# Side-chain chemistry at an antibody interface with a fungal ubiquitin-like domain

A site built largely from charged loops poses a difficult chemical problem. Its carboxylates and exposed backbone groups are well solvated, so a binder must compensate for the water it displaces while fitting whatever nonpolar surface is available. The target here, a ubiquitin-like domain-containing protein from Agaricomycetidae, presents such a site to an antibody Fv.

Target sequence: MSQDEEDVKPKLNLTINYEGQTITVKVRANTSFTKIFQAAEKKFGKEPGTFKFRAEDQRLRPEQTPAEVGLEDGDQIDAYLEQLGGAL

Starting Fv: VH: QVQLVQSGAEVKKPGASVKVSCKASGYLSELYNVNWMRQAPGQGLEWMGWIVRKGGATKYADKFQGRVTFTLDTSISTAYMELSRLRSDDTAVYYCARLLIARSVLAYWGQGTLVTVSS VL: DVVMTQSPLSLPVTLGQPASISCRSSQSLVTDFGSSILHWYLQKPGQSPQLLIYKASKRASGVPDRFSGSGSGTDFTLKISRVEAEDVGVYYCMQSFQEPLTFGQGTKLEIK

Predicted structure:
């Protein structure tokens, strides 16, 4: 197919939760988490790279996408801080 | 629409091969992973293995090792399962399904493809 | 291999009454994060399996709230608070905690 309008990935509403506070981001399913993480850190007043992110039991990496890990509309991402003292 | 659409029913003789297709649309069209299951008439479900897009890695359940091959054609959003040296006890409905990695669950299933092996 | 054992295998139920299906795994299905990787499916007559409950207790999108799952570790239960005609079919538990992925034998729910 030379035209892929049928393959445009739908937008998802993802809720990002940090300590009970939430924001909602609307992104295409193939948007990298880099952009999503940056938006969350800015909104919650954190410097870039401060948060770790998880969906269910899956630690999320910046280069992944919602479609890759299987996130759907209305799904939640949990943001949390890295432990001091070298815990990863 | 988000779905997995499989090829139609097949009738085969013992010793032949069958190749079942599974076309993904919408959210699933990237084919990040595809799992295959089968269900013999009146029986339960049996996992056959998976194929993943990254690196083209495959896993085959021990029972099918050496007889089954999974492939992907990402240009047409289609996964394939080929089972060779068919026997009558390979008669079953074959399913493809997508694992949602974050949830660790087979959430989207194809409609199934009946393969009948008879002499 | 993780063996999944369901009971009962046949479940006749009167419309409007509750139903309960048990599933037991031969080993723990709990991850390091405390989740039990146990799922429930309904296969209606002539259809492919459809997801009802994932990770023991989480209802899939579009599944009526009369379906609930409970349990952890090795013992799991699916409950239907009030059985309806469209609930007829075969119910499977399935684990994806480790390979090979394995299913219970199935529980056939019928209206009596």
């Amino acid at each position: 197919m030379s035209q892929d309008e049928e393959d445009v990935k739908p937008k998802l509403n993802l809720t990002i939760n940090y300590e009970g506070q939430t924001i909602t981001v609307k992104v295409r399913a193939n948007t990298s988490f880099t952009k999503i993480f940056q938006a969350a850190e800015k909104k919650f007043g954190k410097e870039p790279g401060t948060f770790k992110f998880r969906a269910e039991d899956q630690r999320l990496r910046p280069e992944q996408t919602p479609a890759e890990v299987g996130l759907e509309d209305g799904d939640q991402i949990d943001a949390y801080l890295e432990q001091l003292g070298g815990a990863l | 629409q988000v779905q997995l659409v499989q090829s139609g029913a097949e009738v085969k003789k013992p010793g032949a091969s069958v190749k079942v297709s599974c076309k993904a649309s919408g959210y699933l069209s990237e084919l990040y992973n595809v799992n295959w299951m089968r269900q013999a008439p009146g029986q339960g479900l049996e996992w056959m293995g998976w194929i993943v897009r990254k690196g083209g890695a495959t896993k085959y359940a021990d029972k099918f090792q050496g007889r089954v091959t999974f492939t992907l054609d990402t240009s047409i959003s289609t996964a394939y399962m080929e089972l060779s040296r068919l026997r009558s006890d390979d008669t079953a409905v074959y399913y493809c399904a997508r694992l949602l990695i974050a949830r660790s669950v087979l959430a989207y299933w194809g409609q199934g493809t009946l393969v009948t092996v008879s002499s | 291999d993780v063996v999944m054992t369901q009971s009962p295998l046949s479940l006749p139920v009167t419309l409007g009454q509750p139903a309960s299906i048990s599933c037991r795994s031969s080993q723990s299905l709990v991850t390091d994060f405390g989740s039990s990787i146990l799922h429930w499916y309904l296969q209606k007559p002539g259809q492919s399996p459809q997801l009802l409950i994932y990770k023991a207790s989480k209802r899939a999108s579009g599944v009526p709230d009369r379906f609930s799952g409970s349990g952890s570790g090795t013992d799991f239960t699916l409950k239907i608070s009030r059985v309806e005609a469209e609930d007829v079919g075969v119910y499977y538990c399935m684990q994806s905690f480790q390979e090979p992925l394995t299913f219970g034998q199935g529980t056939k729910l019928e209206i009596k």

All structures and outcomes described here are computed predictions, plausible but unverified by measurement. Binder residues carry the prefix HC (heavy chain) or LC (light chain), and unprefixed residues belong to the target. Numbering is sequential along each chain. Each round modifies the incumbent, the best design so far.

## 1. HC Y27->L and LC K58->Y

HC Y27->L with LC K58->Y, compared with the starting design, is predicted to reduce affinity sharply. In CDR-H1, HC Y27 lies against A29, A67, G70 and L71 and hydrogen-bonds to the target backbone, while LC K58 in CDR-L2 pairs with E56. Leucine lacks the hydroxyl and tyrosine the charge for these polar interactions, but the variant cannot be placed reliably, so the cause remains uncertain.

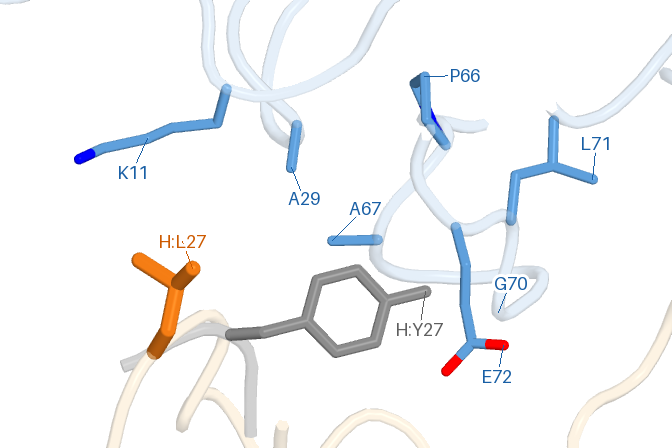
HC Y27->L near A29, A67, G70 and L71, with the old side chain gray, the new one orange and target residues blue. The close-ups each come from a single predicted structure, whose polar contacts are dashed; the description keeps to bonds found in a majority of the models.

## 2. HC A102->V

Introduced into CDR-H3, HC A102->V gives a greatly improved predicted affinity. Alanine offers only a backbone hydrogen bond to V69. Valine keeps it and also packs against A55, E56, V69 and L71, while HC R103 gains a bond to the G70 backbone. The branched side chain probably fills space that alanine leaves empty. This variant becomes the incumbent.

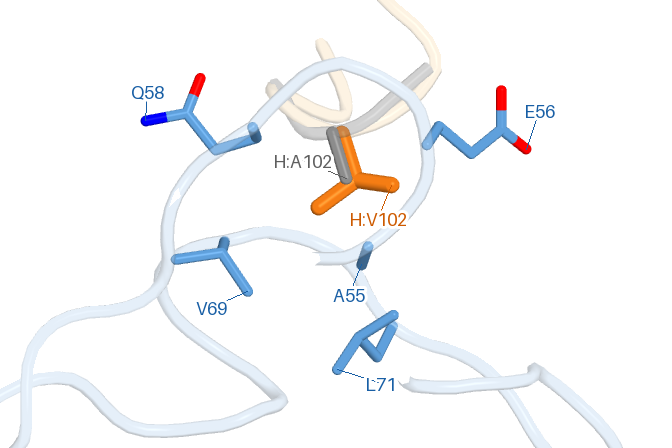
HC A102->V among A55, E56, V69 and L71.

## 3. HC L100->M and LC T31->N

Versus the incumbent, HC L100->M with LC T31->N is expected to bind better. In CDR-H3, leucine touches G70, whereas methionine also reaches E72. In CDR-L1, asparagine preserves threonine's hydrogen bond to D57. Either altered packing or better bond geometry could be responsible, and both mutations are carried forward.

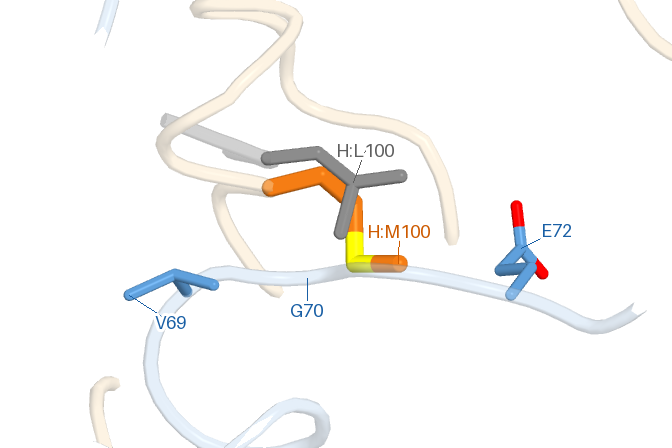
HC L100->M beside V69, G70 and E72.

## 4. HC E30->I, HC M100->R and HC I101->L

Adding HC E30->I, HC M100->R and HC I101->L should make binding weaker. Arginine forms salt bridges with E72 and D75, and HC L101 keeps isoleucine's contacts with Q58 and V69. In CDR-H1, however, HC I30 trades the K9 salt bridge for contact with A67, and HC Y27 loses A29, P66 and A67. The new ion pairs apparently fail to compensate, and the incumbent stands.

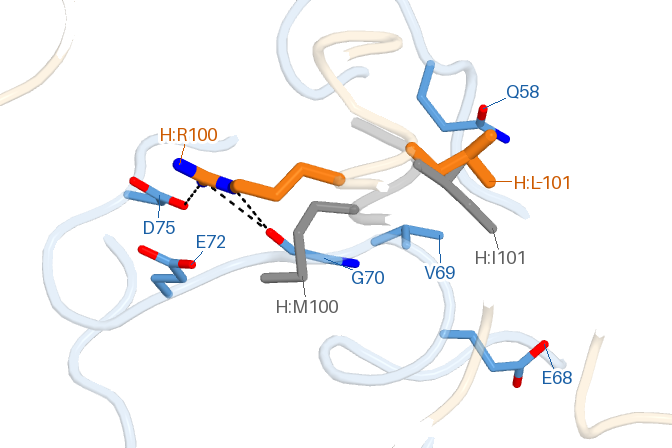
HC M100->R and HC I101->L with Q58, V69, E72 and D75.

## 5. HC S29->Y, LC N31->E and LC Y54->F

With HC S29->Y, LC N31->E and LC Y54->F, computed affinity decreases steeply. The original residues hydrogen-bond to K9, D57 and E56, respectively, and the variant has no trustworthy pose. Tyrosine may crowd CDR-H1, glutamate may repel D57, and phenylalanine removes a bonding hydroxyl from the framework, but these effects cannot be separated.

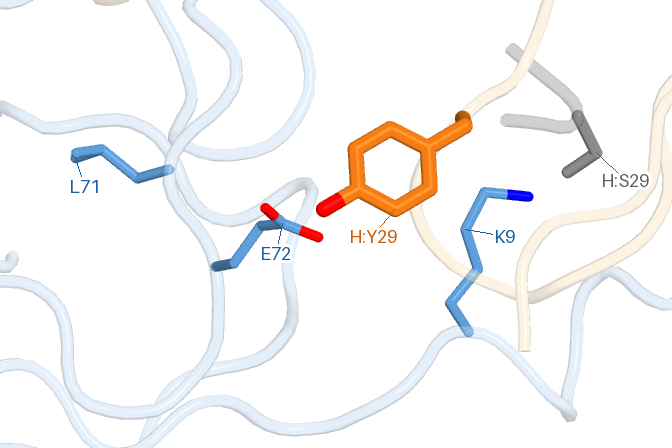
HC S29->Y, overlaid on the incumbent's pose, with K9, L71 and E72.

## 6. HC Y32->H

HC Y32->H is predicted to leave the binder about as potent at binding as the incumbent. At this CDR-H1 position, histidine retains the packing against A67 and E68 but drops tyrosine's hydrogen bond to T65. That bond therefore seems dispensable when a ring still covers the helix. The incumbent keeps its tyrosine.

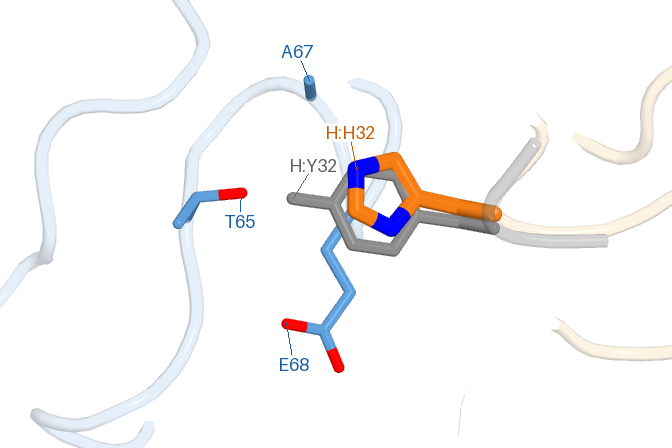
HC Y32->H alongside T65, A67 and E68.

## 7. HC K54->W, HC V102->L and LC K58->D

HC K54->W, HC V102->L and LC K58->D together are predicted to reduce affinity severely. Tryptophan in CDR-H2 only grazes E68, where lysine forms a salt bridge, and LC D58 gives up the pairing with E56. HC L102 keeps its backbone bond but no longer packs against E56 or V69, and neighbouring HC I101 loses its hold on Q58 and V69. Lost charge pairing and a displaced loop may both contribute.

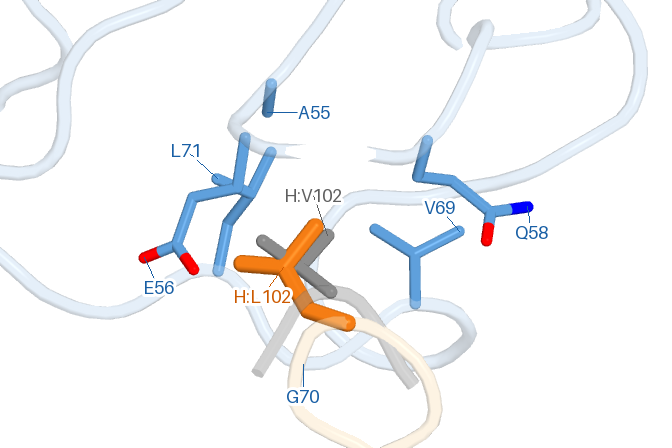
HC V102->L with A55, E56, Q58, V69 and L71.

## 8. HC E30->F and HC V102->F

Introduced together, HC E30->F and HC V102->F give a modelled affinity that is badly compromised. HC F30 rests against N30 instead of pairing with K9, and the salt bridge from HC K54 to E68 also disappears. HC F102 retains the backbone bond, but its packing shifts from V69 to G70. The ring may be too large for this space, although the missing ion pairs could matter as much.

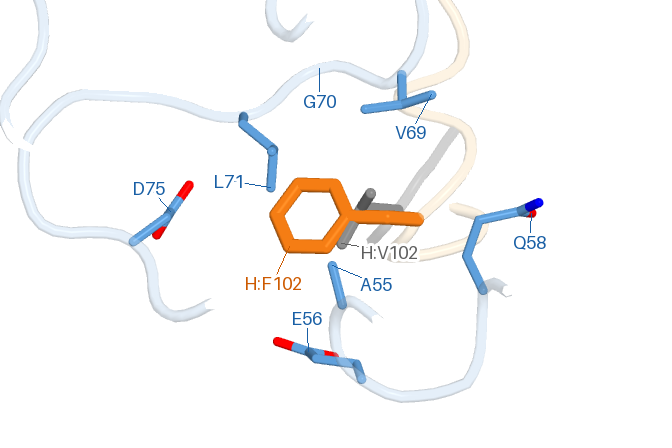
HC V102->F amid A55, Q58, V69, G70 and L71.

## 9. HC E30->R and HC R103->N

Versus the incumbent, HC E30->R with HC R103->N is expected to bind far worse. HC E30 normally pairs with K9, and HC R103 in CDR-H3 with D75. Reversing one charge and removing the other plausibly spoils electrostatic complementarity, though the modelled complex is too uncertain to show new contacts.

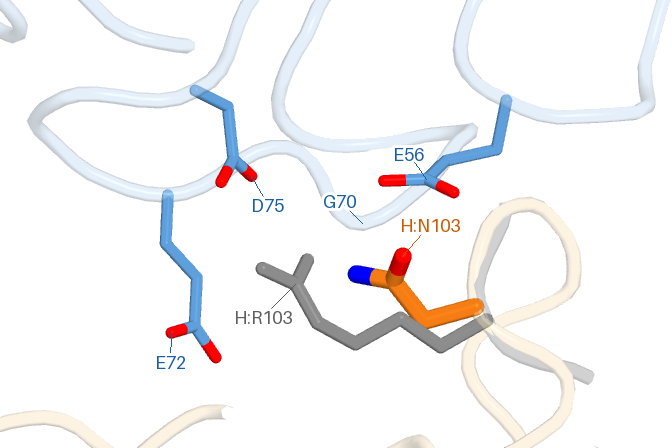
HC R103->N near E56, E72 and D75.

## 10. HC Y27->W and HC Y32->M

HC Y27->W with HC Y32->M is predicted to render the binder much less potent at binding. Tryptophan touches P10, A29 and E72, abandoning tyrosine's packing against A67, G70 and L71 and its bonds to the backbone. Methionine still covers A67 and E68 but cannot keep the T65 bond, and HC R98 releases the E68 backbone. Since round 6 tolerates losing T65, tryptophan is the likelier cause, though it is not tested alone.

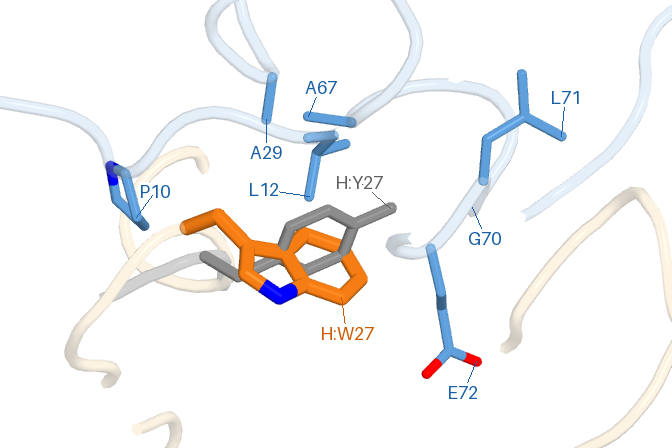
HC Y27->W with P10, A29, A67, L71 and E72.

## 11. HC Y27->H, HC E30->D and LC S35->L

Adding HC Y27->H, HC E30->D and LC S35->L should weaken binding. Histidine hydrogen-bonds to E72 but lacks tyrosine's broad packing, which may explain the decline, since aspartate preserves the K9 salt bridge. In CDR-L1, leucine replaces serine's hydrogen bond to D57 with packing, and LC K58 separates from E56, so the light chain may share the cost.

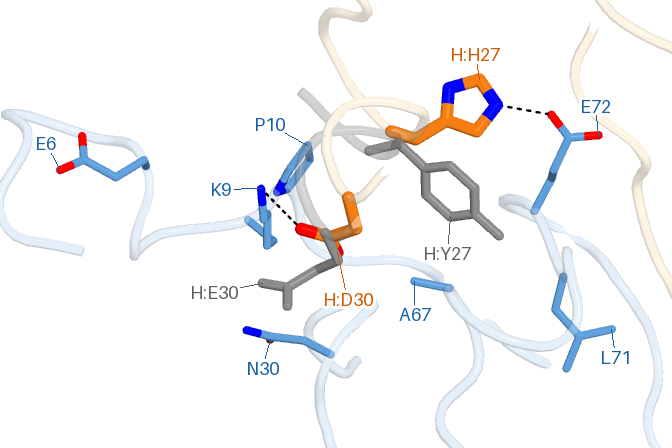
HC Y27->H and HC E30->D with K9, A67, L71 and E72.

## 12. HC K54->S, HC M100->R and HC I101->L

For the variant carrying HC K54->S, HC M100->R and HC I101->L, predicted affinity decreases. Serine loses lysine's salt bridge to E68. Arginine again engages E72 and D75, and leucine conserves the Q58 and V69 contacts. Nearby, HC R98 loses its bond to E68 and HC V102 its contact with E56, suggesting that CDR-H3 adjusts at some expense.

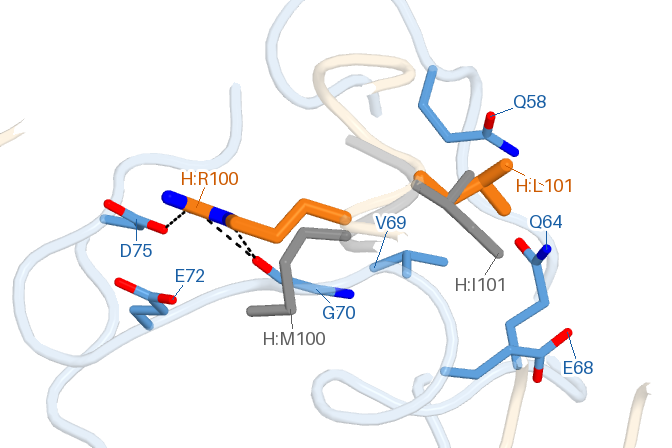
HC M100->R and HC I101->L near Q58, E68, V69, E72 and D75.

## 13. HC M100->R and HC I101->L

HC M100->R and HC I101->L alone are expected to render the binder less potent at binding. The pair thus suffices for a loss without the third mutations of rounds 4 and 12. As HC R100 takes up E72 and D75, HC R103 moves from D75 to E56, so the arginines may compete for partners. HC L101 also loses Q58, and HC R98 again releases E68. Neither mutation can be singled out.

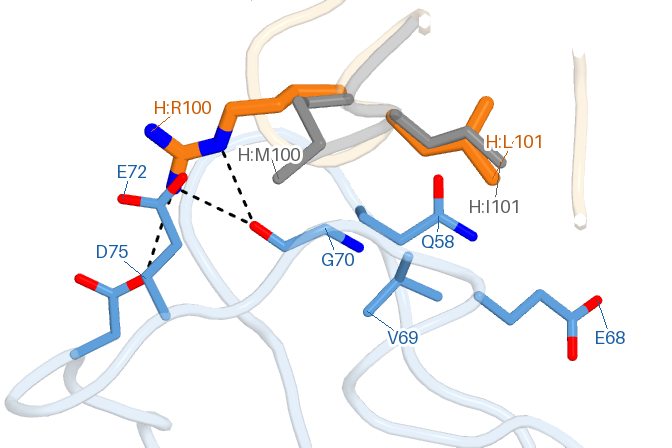
HC M100->R and HC I101->L beside V69, G70, E72 and D75.

## 14. HC M100->L, HC R103->K and LC L101->Y

HC M100->L, HC R103->K and LC L101->Y, compared with the incumbent, are predicted to enhance affinity. The restored leucine covers G70 and E72 as methionine does. Lysine pairs with both E72 and D75, whereas the incumbent's arginine reaches only D75, a plausible but unisolated source of the gain. Neither residue at LC position 101, in CDR-L3, makes lasting target contact, so contacts cannot explain any contribution there. Although bonds to T65 and P66 and some packing against E56 lapse, all three mutations enter the incumbent.

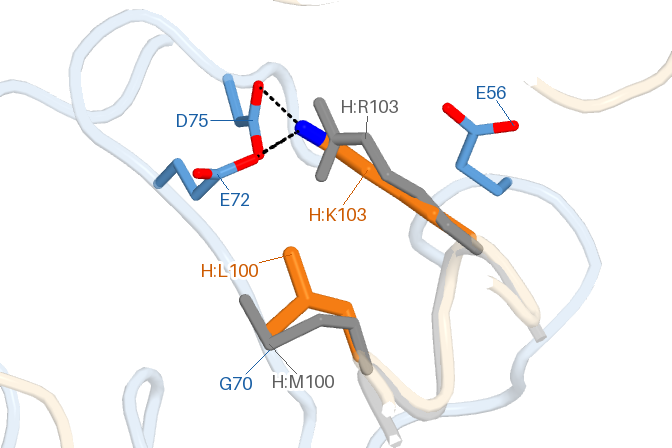
HC R103->K and HC M100->L with G70, E72 and D75.

## 15. HC S29->Y and LC F33->K

Introduced into the new incumbent, HC S29->Y and LC F33->K give a severely compromised computed affinity. Tyrosine forfeits serine's hydrogen bond to K9 without finding another partner, and HC Y27 slips from A67 and L71. In CDR-L1, lysine lies against D57 as phenylalanine does, but forms no salt bridge. Added bulk may be disturbing CDR-H1, consistent with round 5, although neither round isolates it.

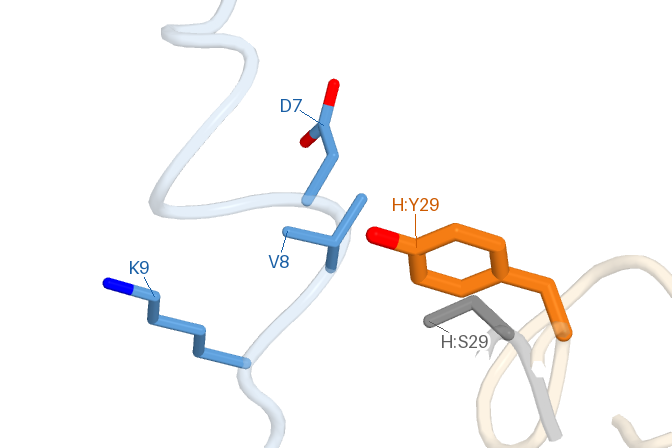
HC S29->Y next to D7, V8 and K9.

## 16. HC Y27->L and HC R98->K

Versus the incumbent, HC Y27->L with HC R98->K is predicted to bind far worse. Leucine touches only P10 and L12, leaving tyrosine's patch around A67, G70 and L71. At the base of CDR-H3, lysine fails to reproduce arginine's hydrogen bonds to the A67 and E68 backbone. Positive charge alone probably cannot replace the guanidinium group's spread of donors.

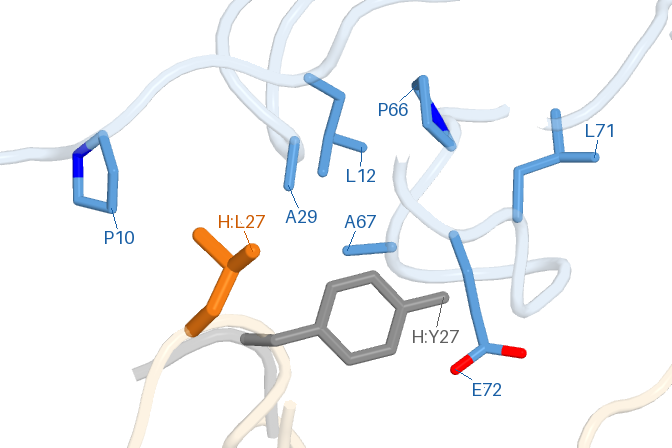
HC Y27->L with P10, L12, A67 and L71.

## 17. LC S35->Y

Adding LC S35->Y should make little difference to binding. Tyrosine exchanges the D57 hydrogen bond for packing against E56 and D57. HC V102 gains contact with E56 and L71, while LC K58 loses its salt bridge to E56. These changes appear to cancel, and the incumbent is retained.

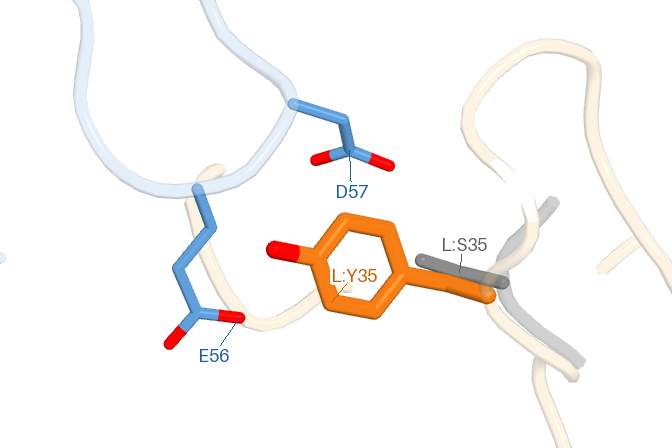
LC S35->Y beside E56 and D57.

## The resulting design and the requirements of the site

The best design is that of round 14, predicted to bind far better than the start. It carries HC A102->V, HC R103->K, LC T31->N and LC L101->Y.

Final Fv: VH: QVQLVQSGAEVKKPGASVKVSCKASGYLSELYNVNWMRQAPGQGLEWMGWIVRKGGATKYADKFQGRVTFTLDTSISTAYMELSRLRSDDTAVYYCARLLIVKSVLAYWGQGTLVTVSS VL: DVVMTQSPLSLPVTLGQPASISCRSSQSLVNDFGSSILHWYLQKPGQSPQLLIYKASKRASGVPDRFSGSGSGTDFTLKISRVEAEDVGVYYCMQSFQEPYTFGQGTKLEIK

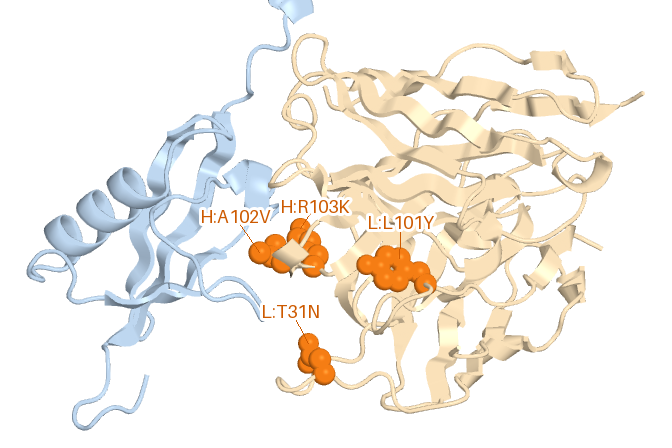
The final complex, with the target pale blue, the binder pale orange and side chains that differ from the start as orange spheres.

The predictions favor a CDR-H3 that bonds backbone to backbone with V69 through HC I101 and HC V102. The clearest preference is for compact, branched valine at HC position 102: alanine seems too small, and leucine and phenylalanine occur only in much poorer combinations. Around it, the favored designs have HC R98 bonding to the A67 and E68 backbone, leucine or methionine at HC position 100, and a cation at HC position 103 facing E72 and D75.

In CDR-H1, mostly on evidence from combined mutations, the predictions favor HC Y27 for its ring and hydroxyl, with small, polar HC S29 and acidic HC E30 addressing K9. The light chain meets E56 and D57 with hydrogen-bond donors, including LC N31 and LC Y54, and the cations LC K55 and LC K58. HC Y32->H and LC S35->Y are tolerated. The predictions argue against replacing HC Y27, adding bulk at HC S29 or HC V102, reversing paired charges, and combining HC R100 with HC L101, whose new salt bridges bring no net benefit.